# Side-chain changes in an antibody Fv against a DUF465 protein

The target was a DUF465 domain-containing protein from Pseudomonadota, and its sequence here may represent a single domain.

Target sequence: MSDETFDEVTSLRTRLEELRSEHRDLDEAIARLSQAPGDDELMLRRLKKRKLALKDRIAAIEHLLTPDERA

The modelled site spanned helical stretches near both ends of the target and the loops adjoining them. The binder was an antibody Fv.

Starting design: VH: QVQLVQSGAEVKKPGASVKVSCKASGYTSTGLIINWVRQATGQGLEWMGWMLLDFDFAGYAQKFQGRVTMTRNTSISTAYMELSSLRSEDTAVYYCARFKFYPSKPGRYSMDVWGQGTTVTVSS VL: QSVLTQPPSVSAAPGQKVTISCSGSSSNIGRFAVYWYQQLPGTAPKLLIYSNNKRPSGIPDRFSGSKSGTSATLGITGLQTGDEADYYCGTRDSSLIVRVVFGGGTKLTVL

Modelled complex:
């Protein structure tokens, strides 16, 4: 494995953790907005759509990384 | 349905560069990964690398490291492959292909949609 | 990087059965799913088999795949002249980030 490949793996893993954190933050925001309905219906739809896009991006990165054999 | 449409044939001299485009249509680009695979006349398939369009990340085959650059323009759902310092052995058909993921296990994917191919001829 | 080995050519008469082997190692086929691609003359490759033995929509059930240990096999029954093509197996290697490997290809001739 070259140093360049290791740097790419580290970069993807860092990005993955950032996306997972954002996904968790969106889950929390959606839960709060769902308990206070009103003018926020369009915002709720936008947040849910963004959450789905994050899920797709997380899955793509997860599939690019090799699973740990020993786990 | 997803389609991948590639740019037209190219004729280049040794030492030049070529940039091939691959436009995805009928698809939102979220999580899209485009592979590049080439095939010289009468030869097998040779994987060159992949590009994760959302985040400007690419992984290159060792053989092409230093000569290949994969880029994208997400506003028009287009991936690009640029190969520099061309030689006669780079004469080939260049394909783009989408990874499709299978959610039951990580690391399961296939190249399910392929572009029509772009012929690059390198001649003096 | 591992090399996937396929026979260079196979042939059989219409209506017969043929198998195409793909030999790898514990670091590729032994660990990861195998895919098969069909390339008809003058065309781009087409996905034929994914996840070792599954068929995409539109691929008839006379095409089958299997994997055992470090080897994979494509089976084609009821051979038709339209099956004359090049066939490639593919998988990934054991690198930390995905790298794709292909077999050298097998030319199927229907006599």

Binder residues are marked VH or VL, and numbering runs sequentially along each chain rather than by an antibody scheme. Every structure and binding outcome described here was computed, not measured. Each candidate made one change to the working design, meaning the best design up to that point.

## 1. VH F57Y

VH F57, in CDR-H2, lay against target S11, L12 and R15. The tyrosine variant was predicted to be about as good a binder as the working design and was not kept. Tyrosine touched the same residues, suggesting that its hydroxyl added little. Elsewhere, the VH Y102 backbone lost a hydrogen bond to target H63.

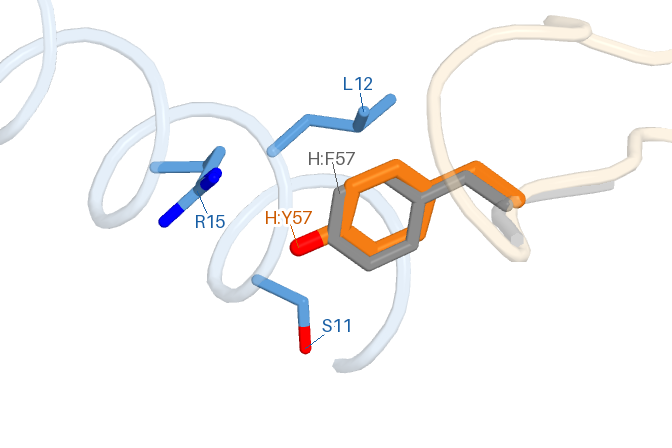
VH F57Y, with the old side chain in gray, the new one in orange, and target S11, L12 and R15 in blue. Dashes in these pictures mark polar contacts in a single prediction; the description keeps to bonds found in a majority of the models.

## 2. VL R99N

VL R99, in CDR-L3, formed a hydrogen bond with target T5. With asparagine there, predicted recognition of the target was poorer, so arginine stayed. The variant could not be placed reliably on the target, but a shorter, neutral side chain may have failed to reach T5.

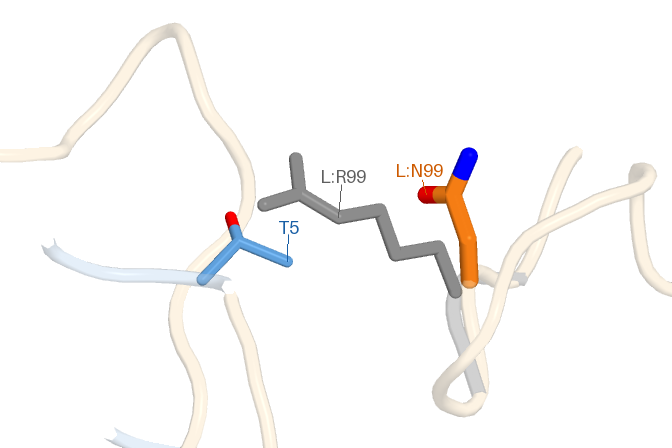
VL R99N beside target T5.

## 3. VH F55L

VH F55, in CDR-H2, rested on target R15, L19, R57 and I61. The leucine variant was predicted to bind better and became the working design. Leucine retained all but L19 of those neighbors. VH T30 and VL R92 gained hydrogen bonds to the backbones of target A53 and H63, respectively, while VH D54 packed less closely against target R57. The smaller side chain may have let the surrounding interface settle more comfortably.

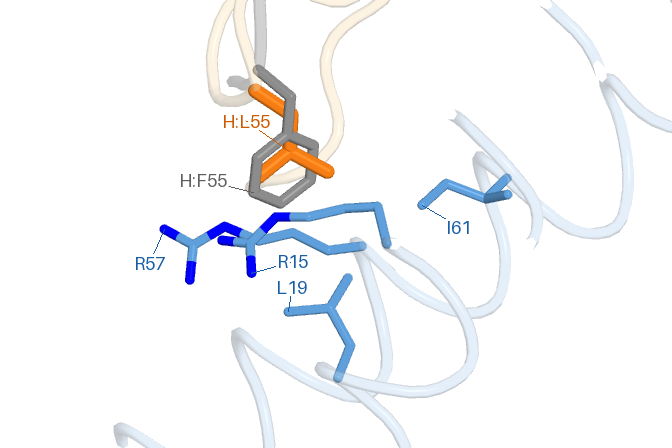
VH F55L among target R15, L19, R57 and I61.

## 4. VH Y102L

VH Y102, in CDR-H3, only grazed target H63. Set against the working design, the leucine variant was modelled as a roughly equivalent binder and was not adopted. Leucine was just as peripheral, although VH D54 regained its packing against target R57. Neither side chain appeared to contribute much.

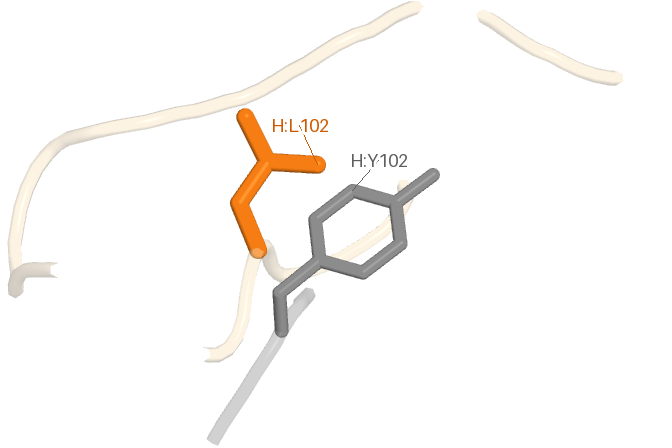
Close-up of VH Y102L.

## 5. VH L52V

VH L52, in CDR-H2, made hydrophobic contact with target L64. The valine variant was predicted to be the weaker binder, and leucine was retained. No dependable arrangement of the complex emerged. Valine is shorter and branches nearer the backbone, so it may have left a gap beside L64.

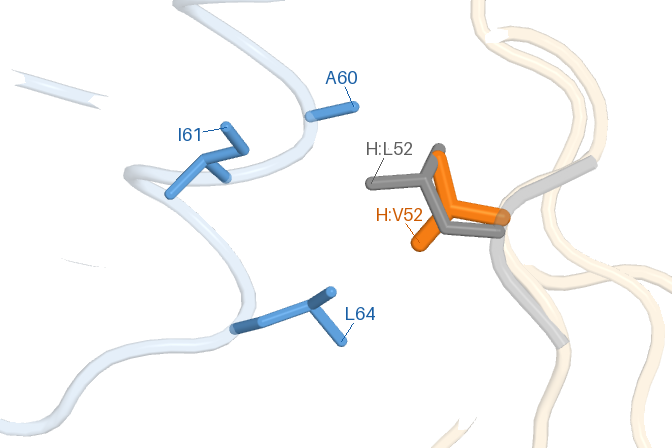
VH L52V with target A60, I61 and L64.

## 6. VL L96H

VL L96, in CDR-L3, nestled against target M1 and V9 while its backbone hydrogen-bonded to target T66. In the histidine variant, computed recognition was far poorer, and the change was dropped. Its contacts could not be assigned with confidence. A polar ring plausibly suited this hydrophobic patch badly and may also have disturbed the backbone pairing.

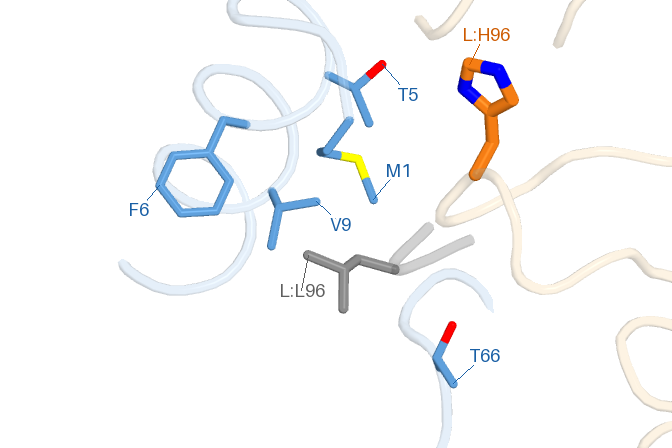
VL L96H overlaid on the working design's pose, with target M1, T5, F6, V9 and T66.

## 7. VL R99Y

Tyrosine replaced VL R99, the hydrogen-bond partner of target T5. This candidate was predicted to bind far worse than the working design and was set aside. Its position on the target was uncertain. Asparagine and tyrosine can both form hydrogen bonds, so their results suggested a need for arginine's flexible reach or its positive charge near target E8.

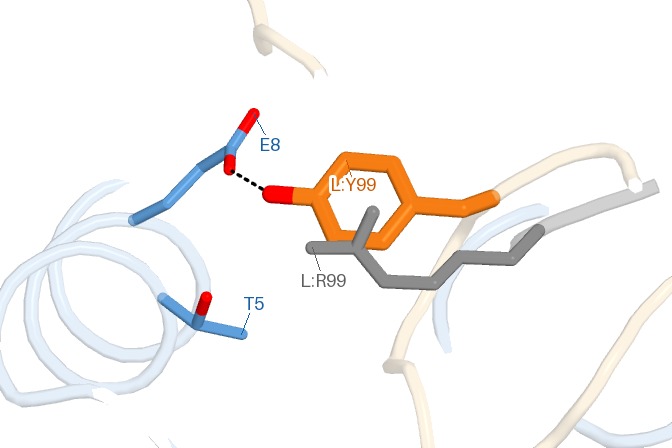
VL R99Y near target T5 and E8.

## 8. VH L55Y

VH L55 sat against target R15, R57 and I61. Compared with the working design, the tyrosine variant was a much weaker binder in the prediction, so leucine remained. There was no trustworthy pose to inspect. Leucine had now outperformed both aromatic residues, suggesting limited room, and burying a hydroxyl may have carried a further cost.

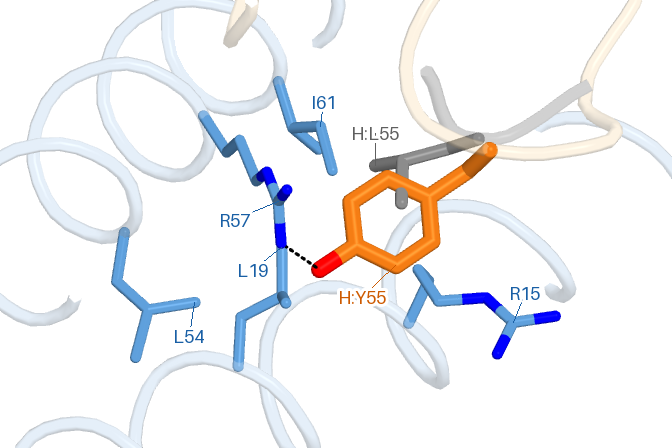
VH L55Y among target R15, L19, L54, R57 and I61.

## 9. VH W50L

VH W50, in CDR-H2, pressed against target L64. The leucine variant was expected to be by far the weaker binder and was not kept. The modelled complex was too uncertain to interpret. Although also hydrophobic, leucine probably could not fill the space occupied by tryptophan's broad ring system.

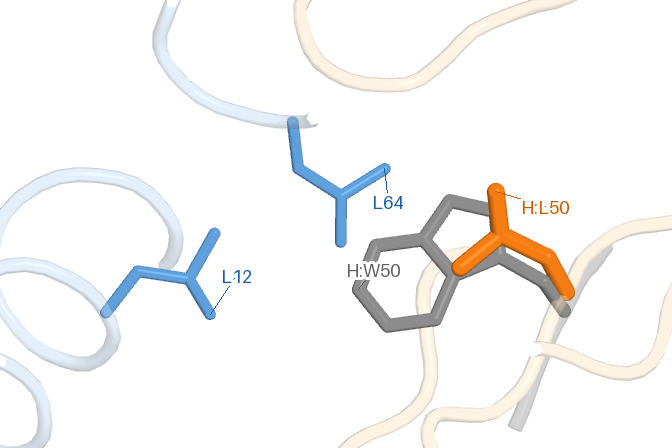
VH W50L with target L12 and L64.

## 10. VH F57L

VH F57 still covered target S11, L12 and R15. With leucine in its place, predicted recognition was better, and the change joined VH F55L in the working design. Leucine touched only R15, but target E8 gained a hydrogen bond from the VH Y60 backbone and a contact with VL I97. Removing the ring, which tyrosine had preserved, may have let this helix sit closer to the antibody.

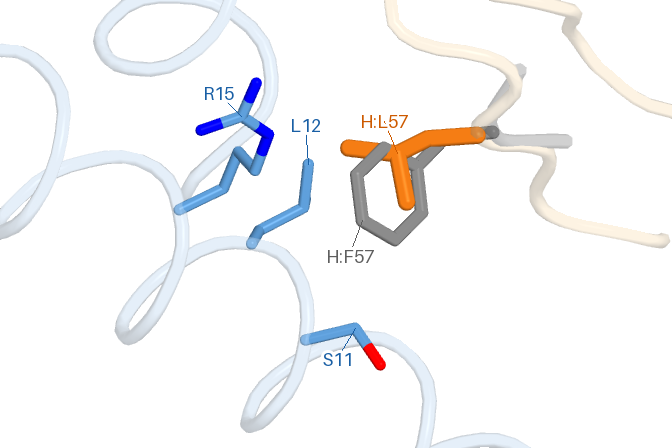
VH F57L beside target S11, L12 and R15.

## 11. VH Y109R

VH Y109, in CDR-H3, had no consistent contact with the target. The arginine variant was computed to bind about equally well, leaving the working design unchanged. Arginine leaned on target H63 and hydrogen-bonded to the backbones of H63 and T66. VH F101 also reached target A59, and VL R92 bonded to the backbones of target L65 and T66.

However, the earlier bonds from VL R92 and VL S95 to T66 disappeared, as did the contact between VH F99 and target L64. The gains and losses may have cancelled.

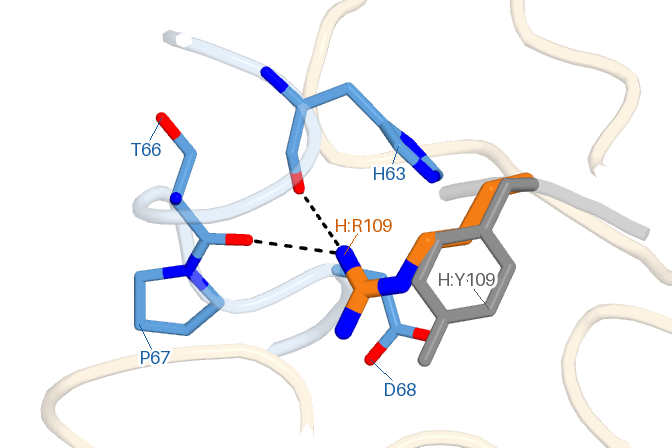
VH Y109R with target H63, T66, P67 and D68.

## 12. VL I97V

VL I97, in CDR-L3, contacted target E8, V9 and L12. Set against the working design, the valine variant was predicted to be a stronger binder, and it was carried forward. Valine kept V9 and L12 but no longer touched E8. Trimming a nonpolar group beside a charged residue may have helped, though the contacts alone did not explain the gain.

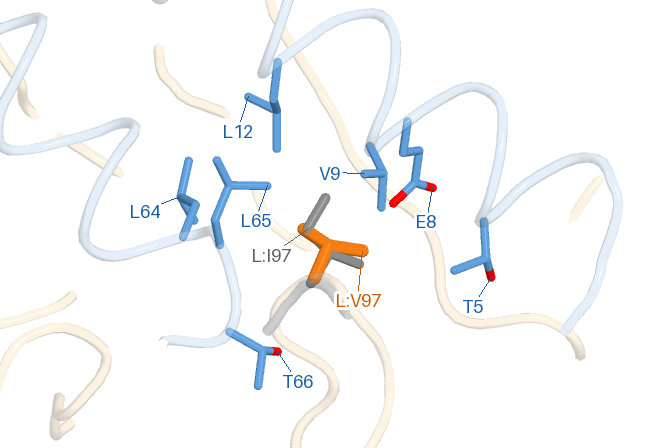
VL I97V amid target residues including E8, V9 and L12.

## 13. VH D54R

VH D54, in CDR-H2, lay against target R57 and formed a salt bridge with it. The arginine variant was predicted to be a far weaker binder, so aspartate stayed. No reliable binding geometry was found. Reversing the charge probably turned attraction to R57 into repulsion.

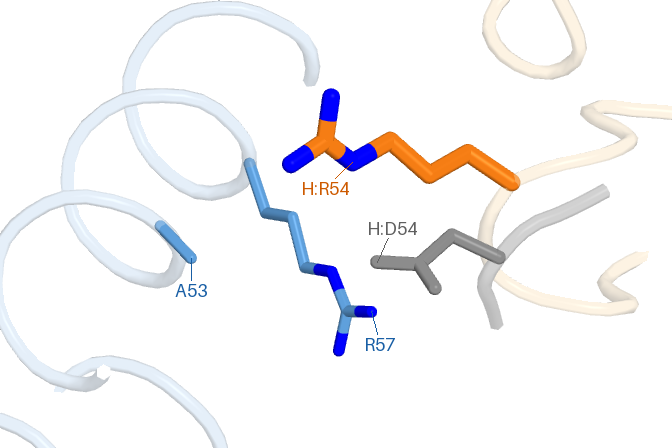
VH D54R near target A53 and R57.

## 14. VH R108D

VH R108, in CDR-H3, made only glancing contact with target H63. In the aspartate variant, predicted recognition was essentially intact, and the working design stood. Aspartate likewise just brushed H63. VH P106 and VL R31 picked up contacts with target P67 and E69, respectively, while VH L52 lost target A60. This charge reversal was probably tolerated because the side chain had no close partner on the target.

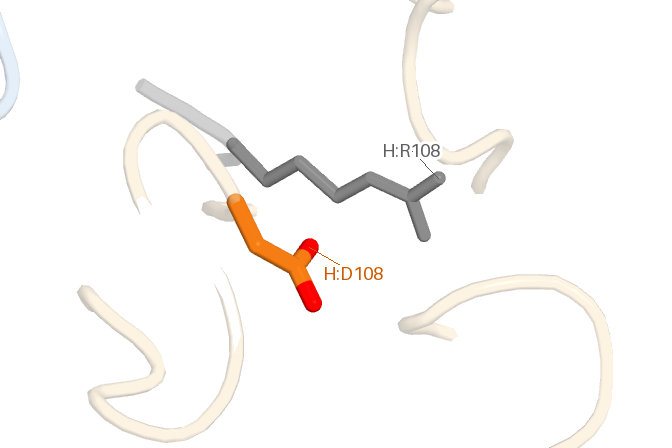
Close-up of VH R108D.

## 15. VH D54Q

Glutamine replaced VH D54, the salt-bridge partner of target R57. Versus the working design, this candidate was predicted to bind far worse and was discarded. Its placement remained unresolved. Since a neutral residue also fared badly, losing the short acidic side chain seemed costly even without repulsion.

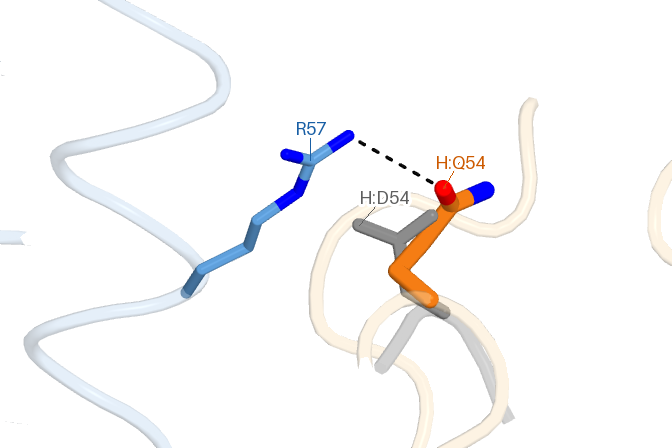
VH D54Q beside target R57.

## The final design and the target's preferences

The best design overall was candidate 12, which combined VH F55L, VH F57L and VL I97V. It was predicted to bind far better than the starting design, with moderate confidence in the modelled interface.

Final design: VH: QVQLVQSGAEVKKPGASVKVSCKASGYTSTGLIINWVRQATGQGLEWMGWMLLDLDLAGYAQKFQGRVTMTRNTSISTAYMELSSLRSEDTAVYYCARFKFYPSKPGRYSMDVWGQGTTVTVSS VL: QSVLTQPPSVSAAPGQKVTISCSGSSSNIGRFAVYWYQQLPGTAPKLLIYSNNKRPSGIPDRFSGSKSGTSATLGITGLQTGDEADYYCGTRDSSLVVRVVFGGGTKLTVL

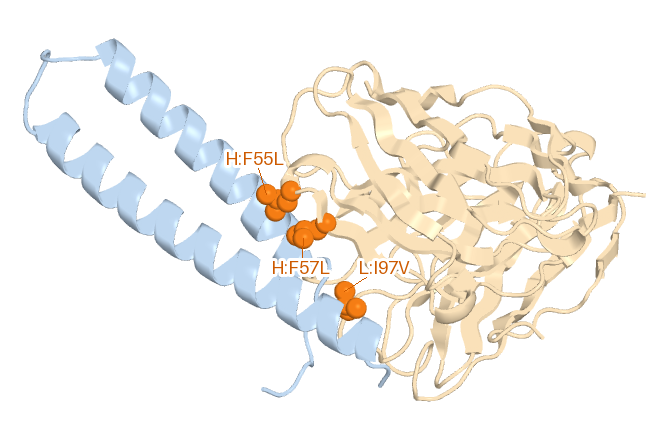
The whole final complex, with the target in pale blue, the binder in pale orange and the side chains that differ from the start as orange spheres.

The predictions favored a hydrophobic center around target L64, formed by VH I33, VH W50, VH L52, VH F99 and VL V98, with VH F101 covering nearby target A60 and H63. Shrinking VH W50 or VH L52 weakened predicted binding. Near target R15, by contrast, leucine was preferred to aromatic rings at VH 55 and VH 57, and against target V9 and L12, valine was preferred to isoleucine at VL 97.

At VL 96, the models favored leucine over polar histidine beside target M1 and V9, within a loop whose backbone bonded to target L64 and T66. They also favored complementary charges: VH D54 opposite target R57, and VL R99, which in the final model bonded to target T5 and formed a salt bridge with target E8.

The changes tried at VH 102, VH 108 and VH 109 made little predicted difference, even when they added contacts. Overall, the predictions favored compact aliphatic side chains along the target's first helix, and argued against hollowing out the hydrophobic center or giving up either salt bridge.